Designing a nanobody against ribosomal protein uL22

The surface this nanobody covers on the bacterial large ribosomal subunit protein uL22 is made of helices and the loops beside them, with greasy side chains lying among charged ones. Every structure and outcome here is a computer prediction, not a measurement of binding.

The target: MIKQAIAYQKFIRSTPRKLRLVADMVRMLPIPQALTQLEVSRTESAKHIRKVFLQAIANAKVIGLQTESLSTKALIIEEGTTLKRFRAVSRGRAHGILKHTGHIKLILEGNDQPKISSETTVKKGK

The starting nanobody: DVQLQASGGGSVQAGGSLRLSCVASQNDIKNYLVGWYRQVPGSQRERVALILSEFIDYAGSVEGRFTISRDNAKNSIYLQMNNLKPEDSAVYYCRAIYAGSYWGQGTQVTVSS

This is the structural model for those sequences.
């Protein structure tokens, strides 16, 4: 049976733009290749996304999905809370700086069966 | 790309043990999804044990009896098979999955009653 495993991490202290750049690099990759790219990237955004991948794989194992059947169904970066920071400037002035946060949602899809059968007519011969 | 060389098969009586080895070359396999499959003539290959990062999966029929391990320094994976049963008799293949899938040559395991 095909099932989904979800990992969702909120309030990541990295901008949605930075998170989306990393997500776009790995969203279409097989999971072993995605984990490798995230490991070698060395950015904070890649570290956050790699943790979400590891959580989703752990969640998939708990519900009995076969690791070799796992694929990325969705990797979504959502806008989080914007934090305001103030940088002091000379003579009693402060300058506002906006710090964006993001949320990372990863949906993995997999099968709890060692063999996948399609009941649709996808494999009808040509 | 990666080349896999499997070894360690043989004949053993029921209750015995064997250790399979698979050495990879051409590429470092530490981040690959790697493991062992087996095939009885006339059947499809079935998963025995896989490892990805820190996660390990076993087929239910071998859990508690077989142990998969990885030695990244030797670019190798292993399958320790204990308490072997006649139904474990098969050709065992190692497999590595990254962008594509790569298979080693088979090694025969035969378990006598």
């Amino acid at each position: 049976m095909i099932k989904q495993a979800i990992a969702y991490q909120k309030f990541i202290r990295s901008t949605p733009r930075k998170l989306r750049l990393v997500a776009d690099m790995v969203r279409m990759l097989p999971i072993p290749q995605a984990l490798t790219q995230l490991e070698v990237s060395r950015t904070e955004s890649a570290k956050h996304i790699r943790k979400v991948f590891l959580q989703a794989i752990a969640n998939a194992k708990v519900i009995g999905l076969q690791t070799e059947s796992l694929s990325t169904k969705a990797l979504i970066i959502e806008e989080g809370t914007t934090l305001k920071r103030f940088r002091a400037v000379s003579r009693g002035r402060a300058h506002g700086i906006l710090k964006h946060t993001g949320h990372i949602k990863l949906i993995l899809e997999g099968n709890d069966q060692p063999k996948i059968s399609s009941e649709t007519t996808v494999k009808k011969g040509k | 790309d990666v080349q896999l060389q499997a070894s360690g098969g043989g004949s053993v009586q029921a209750g015995g043990s064997l250790r399979l080895s698979c050495v990879a070359s051409q590429n470092d396999i530490k981040n690959y999804l790697v493991g062992w499959y087996r095939q009885v003539p006339g059947s499809q290959r079935e998963r025995v044990a896989l490892i990805l990062s820190e996660f390990i999966d076993y087929a239910g029929s071998v859990e508690g009896r077989f142990t998969i391990s990885r030695d990244n320094a030797k670019n190798s994976i292993y399958l320790q098979m204990n308490n072997l049963k006649p139904e474990d008799s098969a050709v065992y293949y190692c497999r590595a999955i990254y962008a594509g899938s790569y298979w080693g040559q088979g090694t025969q395991v035969t378990v006598s009653s």

Residues are numbered sequentially along each chain, without an antibody scheme. Each step edits the binder and is compared with the reference, the best design so far.

What does F to Y at position 55 do? It is predicted to diminish binding. In CDR2, the phenylalanine rests against the target's L54, I57 and A58, and tyrosine loses L54. Its hydroxyl may fit poorly on this nonpolar patch.

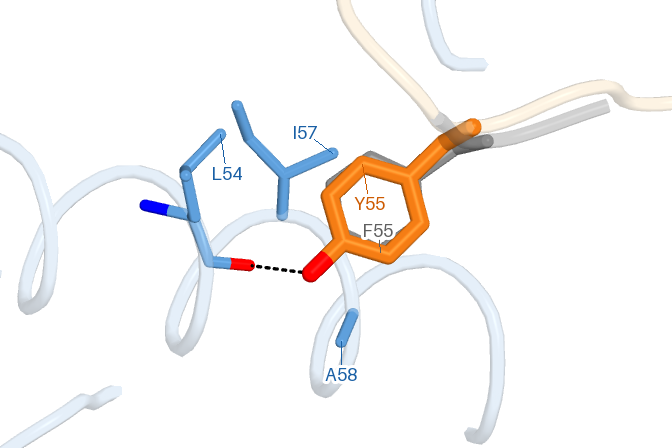
F to Y at position 55 beside target L54, I57 and A58, with the old side chain gray, the new one orange and the target blue. Each close-up shows one of several predicted models, with close polar atoms joined by dashes; the text counts only contacts that most of the models share.

How about I to K at position 56? Predicted binding stays about level, so the reference stands. Either residue hydrogen-bonds to the target's K61 through its backbone, which may be why the side chain matters little.

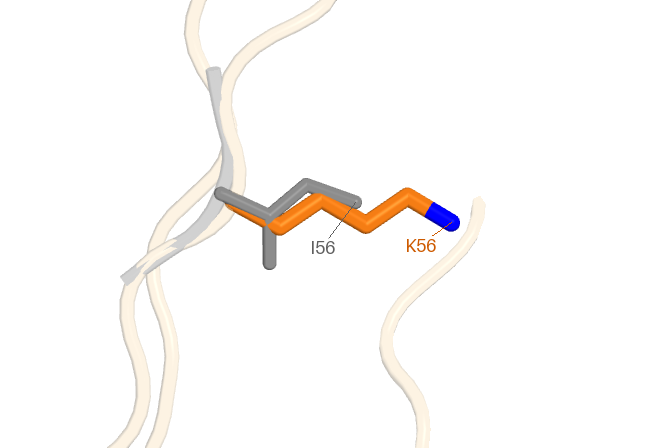
I to K at position 56, with no target residue near enough to draw.

What comes of L to A at position 52, E to K at 54 and I to F at 56? The variant is far less likely to bind, by the model, and has no reliable placement. Alanine shortens a leucine that lay against the target's P32, L35 and T67, though any of these CDR2 edits could be responsible.

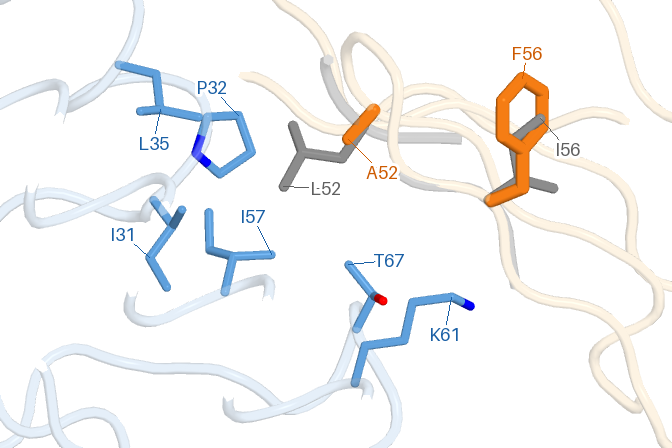
L to A at 52 and I to F at 56, overlaid on the reference pose near target P32, L35, K61 and T67.

And L to A at position 33, L to I at 52 and A to V at 99? This is expected to be a much weaker binder, with an uncertain pose. Both leucines touched the target's T67, so shrinking one and reshaping the other may undermine a shared contact.

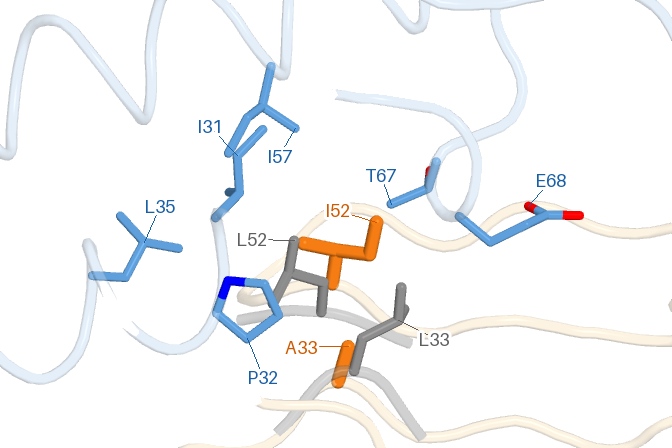
L to A at 33 and L to I at 52, overlaid on the reference pose near target P32, L35, T67 and E68.

What happens with L to N at position 33, I to E at 56 and Y to L at 98? Together they are predicted to diminish binding sharply, and no dependable complex emerges. They replace a leucine that met the target's T67 and E68 and a CDR3 ring that covered its P32, Q33 and T36, but their effects cannot be separated.

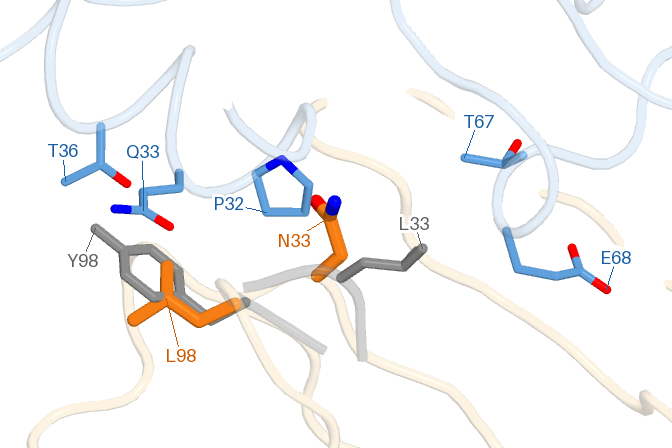
L to N at 33 and Y to L at 98, overlaid on the reference pose near target P32, Q33, T36, T67 and E68.

How does the binder take L to D at position 52, F to R at 55 and Y to D at 98? It becomes much less likely to bind, by the model, which cannot settle on a pose. Each edit puts a charge where an uncharged side chain lay against the target, and burying charge is probably costly.

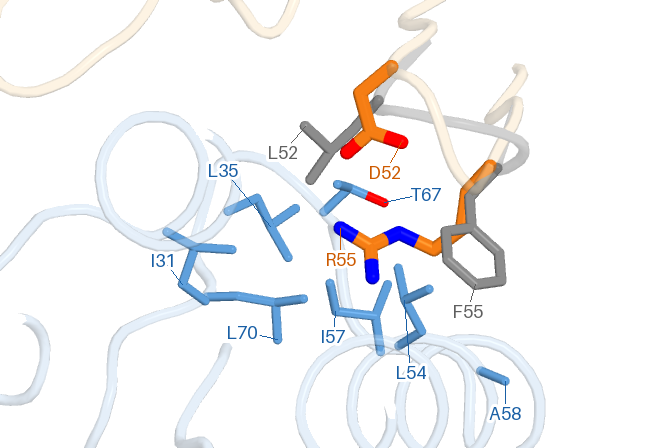
L to D at 52 and F to R at 55, overlaid on the reference pose near target L35, L54, I57 and T67.

What about Y to P at position 98 alone? The result is expected to be a stronger binder and becomes the reference. Proline gives up the tyrosine's contacts, and some CDR2 contacts go too. However, the binder's K30 backbone now hydrogen-bonds to target T36, its Y37 to target E68, and its E54 forms a salt bridge with target R50. The benefit seems to be indirect.

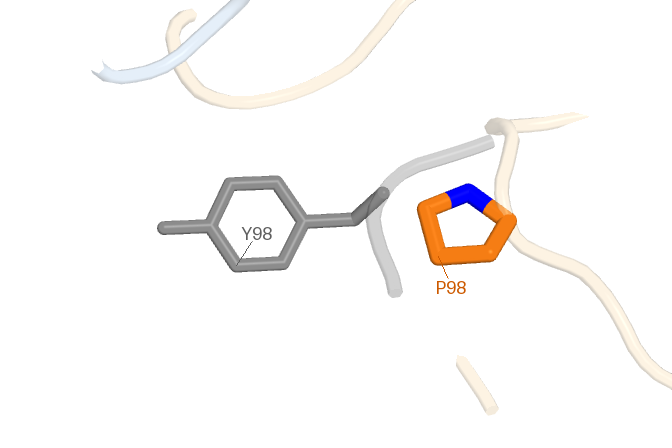
Y to P at position 98, with no target residue close enough to show.

Where does L to N at position 50 lead? It is predicted to diminish binding greatly. Both side chains only graze the target's T67 and E68, but the binder shifts, losing hydrogen bonds to target T36, R50 and E68 while gaining contacts with E39. The leucine may help position this version of the binder.

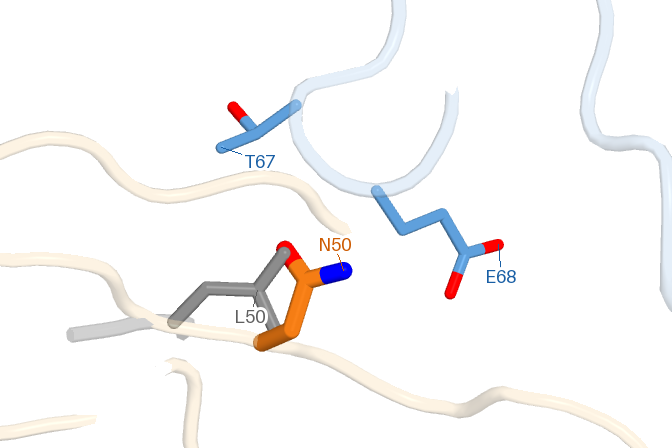
L to N at position 50 beside target T67 and E68.

What follows from S to V at position 53, E to D at 54 and P to Y at 98? The set is predicted to boost binding, and all of it carries forward. Valine trades serine's hydrogen bond to target R50 for nonpolar contact with target L54, and the shorter aspartate loses the salt bridge. The restored tyrosine covers the target's P32, Q33 and T36 again, while the binder's K30 and N31 engage target E39. No single edit can claim the gain.

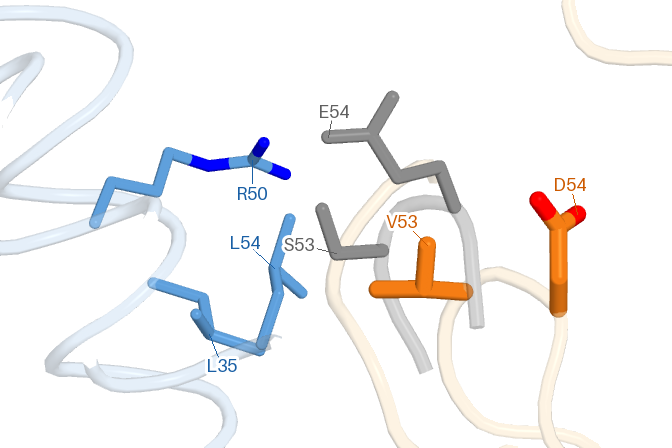
S to V at 53 and E to D at 54 near target L35, R50 and L54.

What of I to S at position 56, D to H at 57 and Y to H at 98? The model finds this variant far less likely to bind and cannot place it convincingly. The binder's D57 had a salt bridge to target K61 and hydrogen bonds to target T67. A mostly neutral histidine would struggle to replace these, though the other edits may contribute.

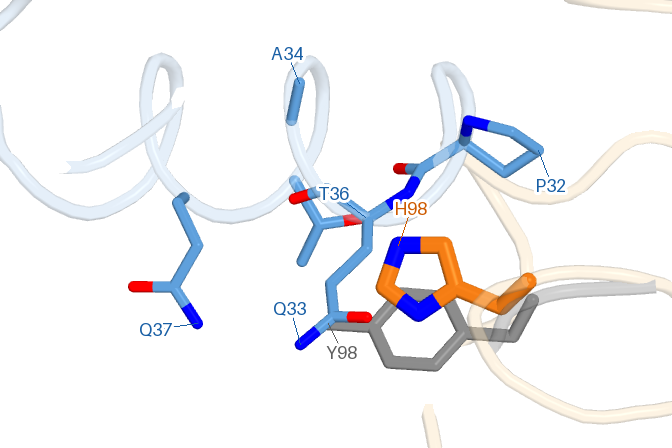
Y to H at position 98, overlaid on the reference pose near target P32, Q33 and T36.

How do N to K at position 31, L to R at 33 and Y to D at 98 fare? A far weaker binder is expected, with no trustworthy pose. The CDR1 asparagine hydrogen-bonded to both E39 and R50 on the target. Lysine could suit the acid but repel the arginine, and aspartate at 98 removes the ring's broad contact.

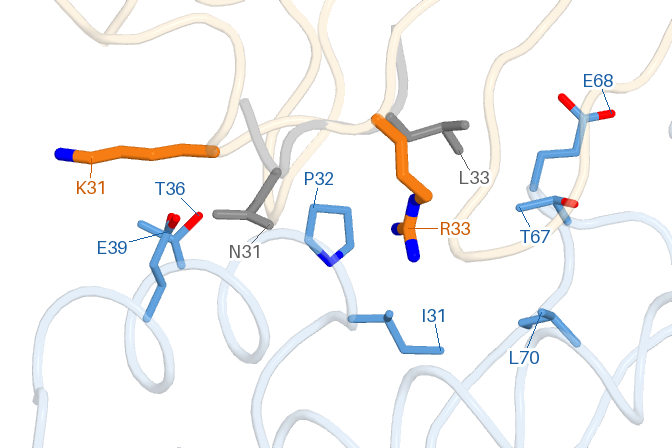
N to K at 31 and L to R at 33, overlaid on the reference pose near target T36, E39, T67 and E68.

What is the effect of D to T at position 28, L to N at 50 and F to M at 55? They are predicted to boost binding and form the new reference. Phenylalanine touched the target's I57 and A58, whereas flexible methionine reaches I57, A60, K61, L65, Q66, T67 and L70. The binder's V53 also gains target I57. Position 28 makes no lasting contact, and 50 only a marginal one. Methionine is the tempting explanation, but it is not tested alone. The same asparagine at 50 that hurt earlier is accommodated here, so context matters.

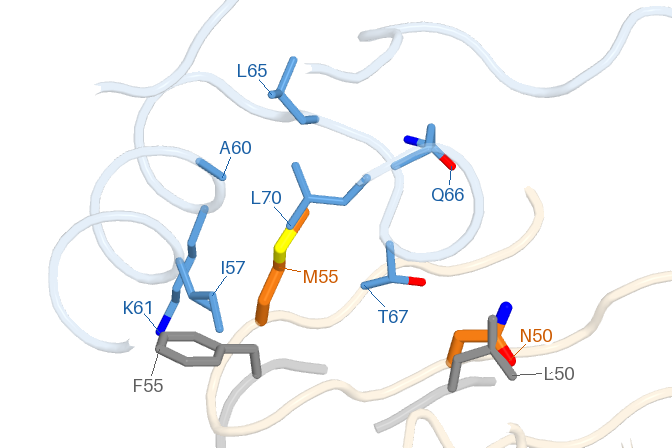
F to M at 55 and L to N at 50 among target I57, A60, K61, L65, Q66, T67 and L70.

What do Y to G at position 32, L to I at 52 and A to D at 99 bring? They leave the design much less likely to bind, by the model. Isoleucine meets the target's L35 and I57 instead of T67, and the binder moves, loosening the hold of its V53, D54 and M55. Positions 32 and 99 hardly reach the target, but glycine could make CDR1 floppier.

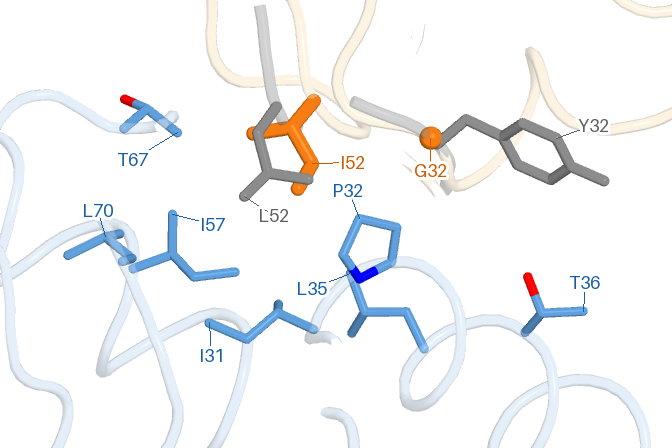
L to I at 52 and Y to G at 32 near target P32, L35, I57 and T67.

What about D to E at position 54? Predicted binding is essentially unchanged, and aspartate stays. Both hydrogen-bond to the target's K61 through the backbone, so side chain length appears unimportant here.

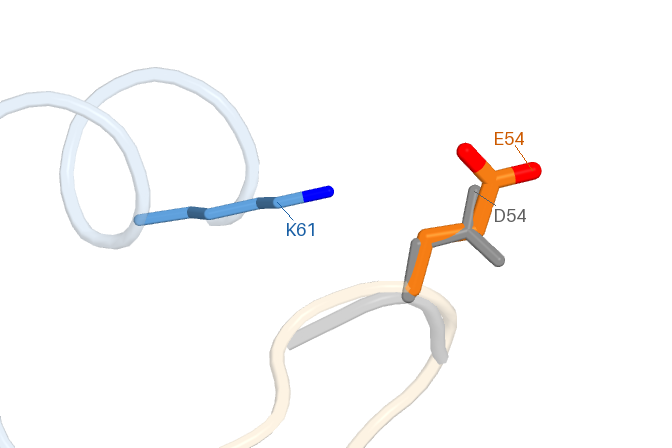
D to E at position 54 beside target K61.

What results from N to F at position 31, Y to N at 32 and R to K at 95? The design is expected to be a weaker binder. Phenylalanine keeps contact with target L35 but cannot make asparagine's hydrogen bonds to target E39 and R50. Lysine drops arginine's salt bridge with target E68, and the one between binder K30 and target E39 disappears too. These polar losses plausibly add up.

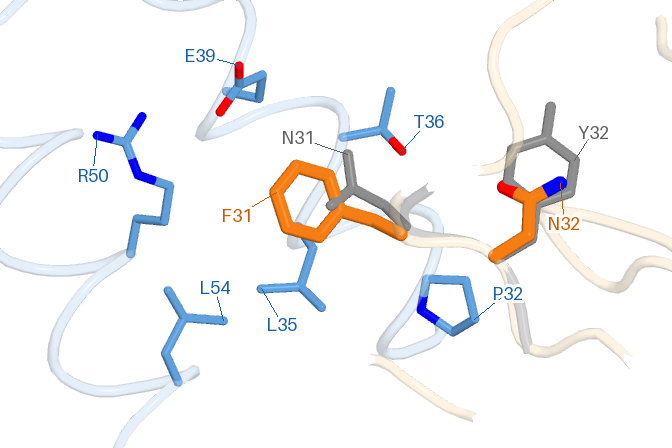
N to F at 31 and Y to N at 32 near target P32, L35, E39 and R50.

And M to Y at position 55, D to E at 57 and I to T at 97? This combination is predicted to diminish binding. Tyrosine hydrogen-bonds to the target's L65 backbone but loses A60, Q66 and L70, perhaps because a rigid ring cannot follow the surface as methionine does. Glutamate keeps the hydrogen bonds to target T67, and position 97 remains peripheral.

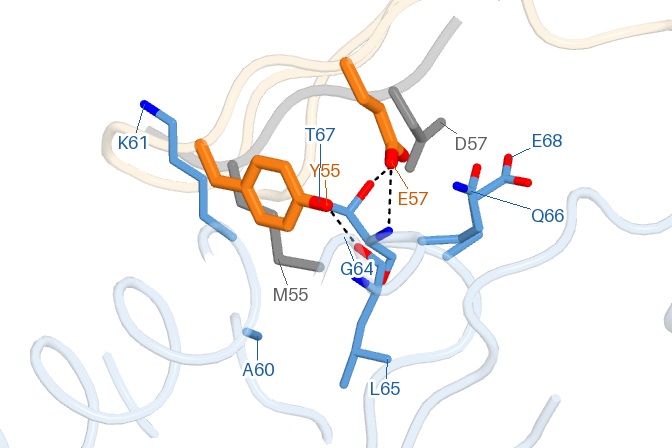
M to Y at 55 and D to E at 57 near target A60, K61, L65, Q66 and T67.

The best design is therefore the reference carrying T28, N50, V53, D54 and M55, with Y98 restored. It is expected to be a far stronger binder than the start, and its interface is modelled with confidence.

Its sequence: DVQLQASGGGSVQAGGSLRLSCVASQNTIKNYLVGWYRQVPGSQRERVANILVDMIDYAGSVEGRFTISRDNAKNSIYLQMNNLKPEDSAVYYCRAIYAGSYWGQGTQVTVSS

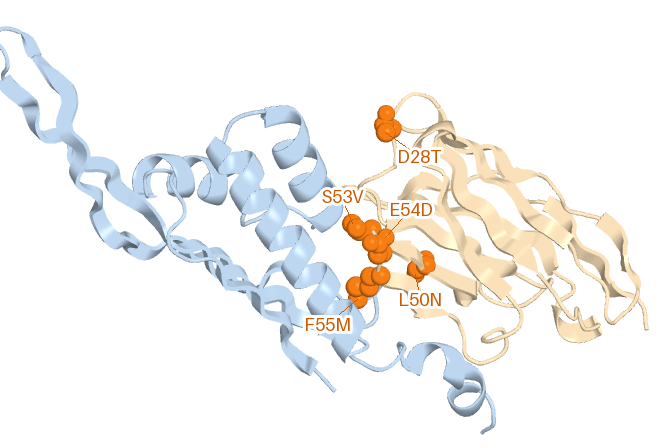
The final complex, with the target pale blue, the binder pale orange and side chains that differ from the start as orange spheres.

The predictions favor a nonpolar CDR2 center: flexible methionine at 55 among the target's I57, A60, L65 and L70, valine at 53 against its L54 and I57, and leucines at 52 and, in CDR1, 33 on its T67. Polar partners surround these, with binder K30 and N31 at target E39, binder D57 at target T67, and binder Y37 and R95 at target E68. Tyrosine at 98 covers the target's P32, Q33 and T36, although proline also does well in one setting. Positions 54 and 56 tolerate some change.

The predictions disfavor tyrosine at 55. With less certainty, since those edits come in groups, they also argue against replacing L33, L52 or N31, putting charge on the nonpolar contacts, or removing the salt bridges to the target's acids.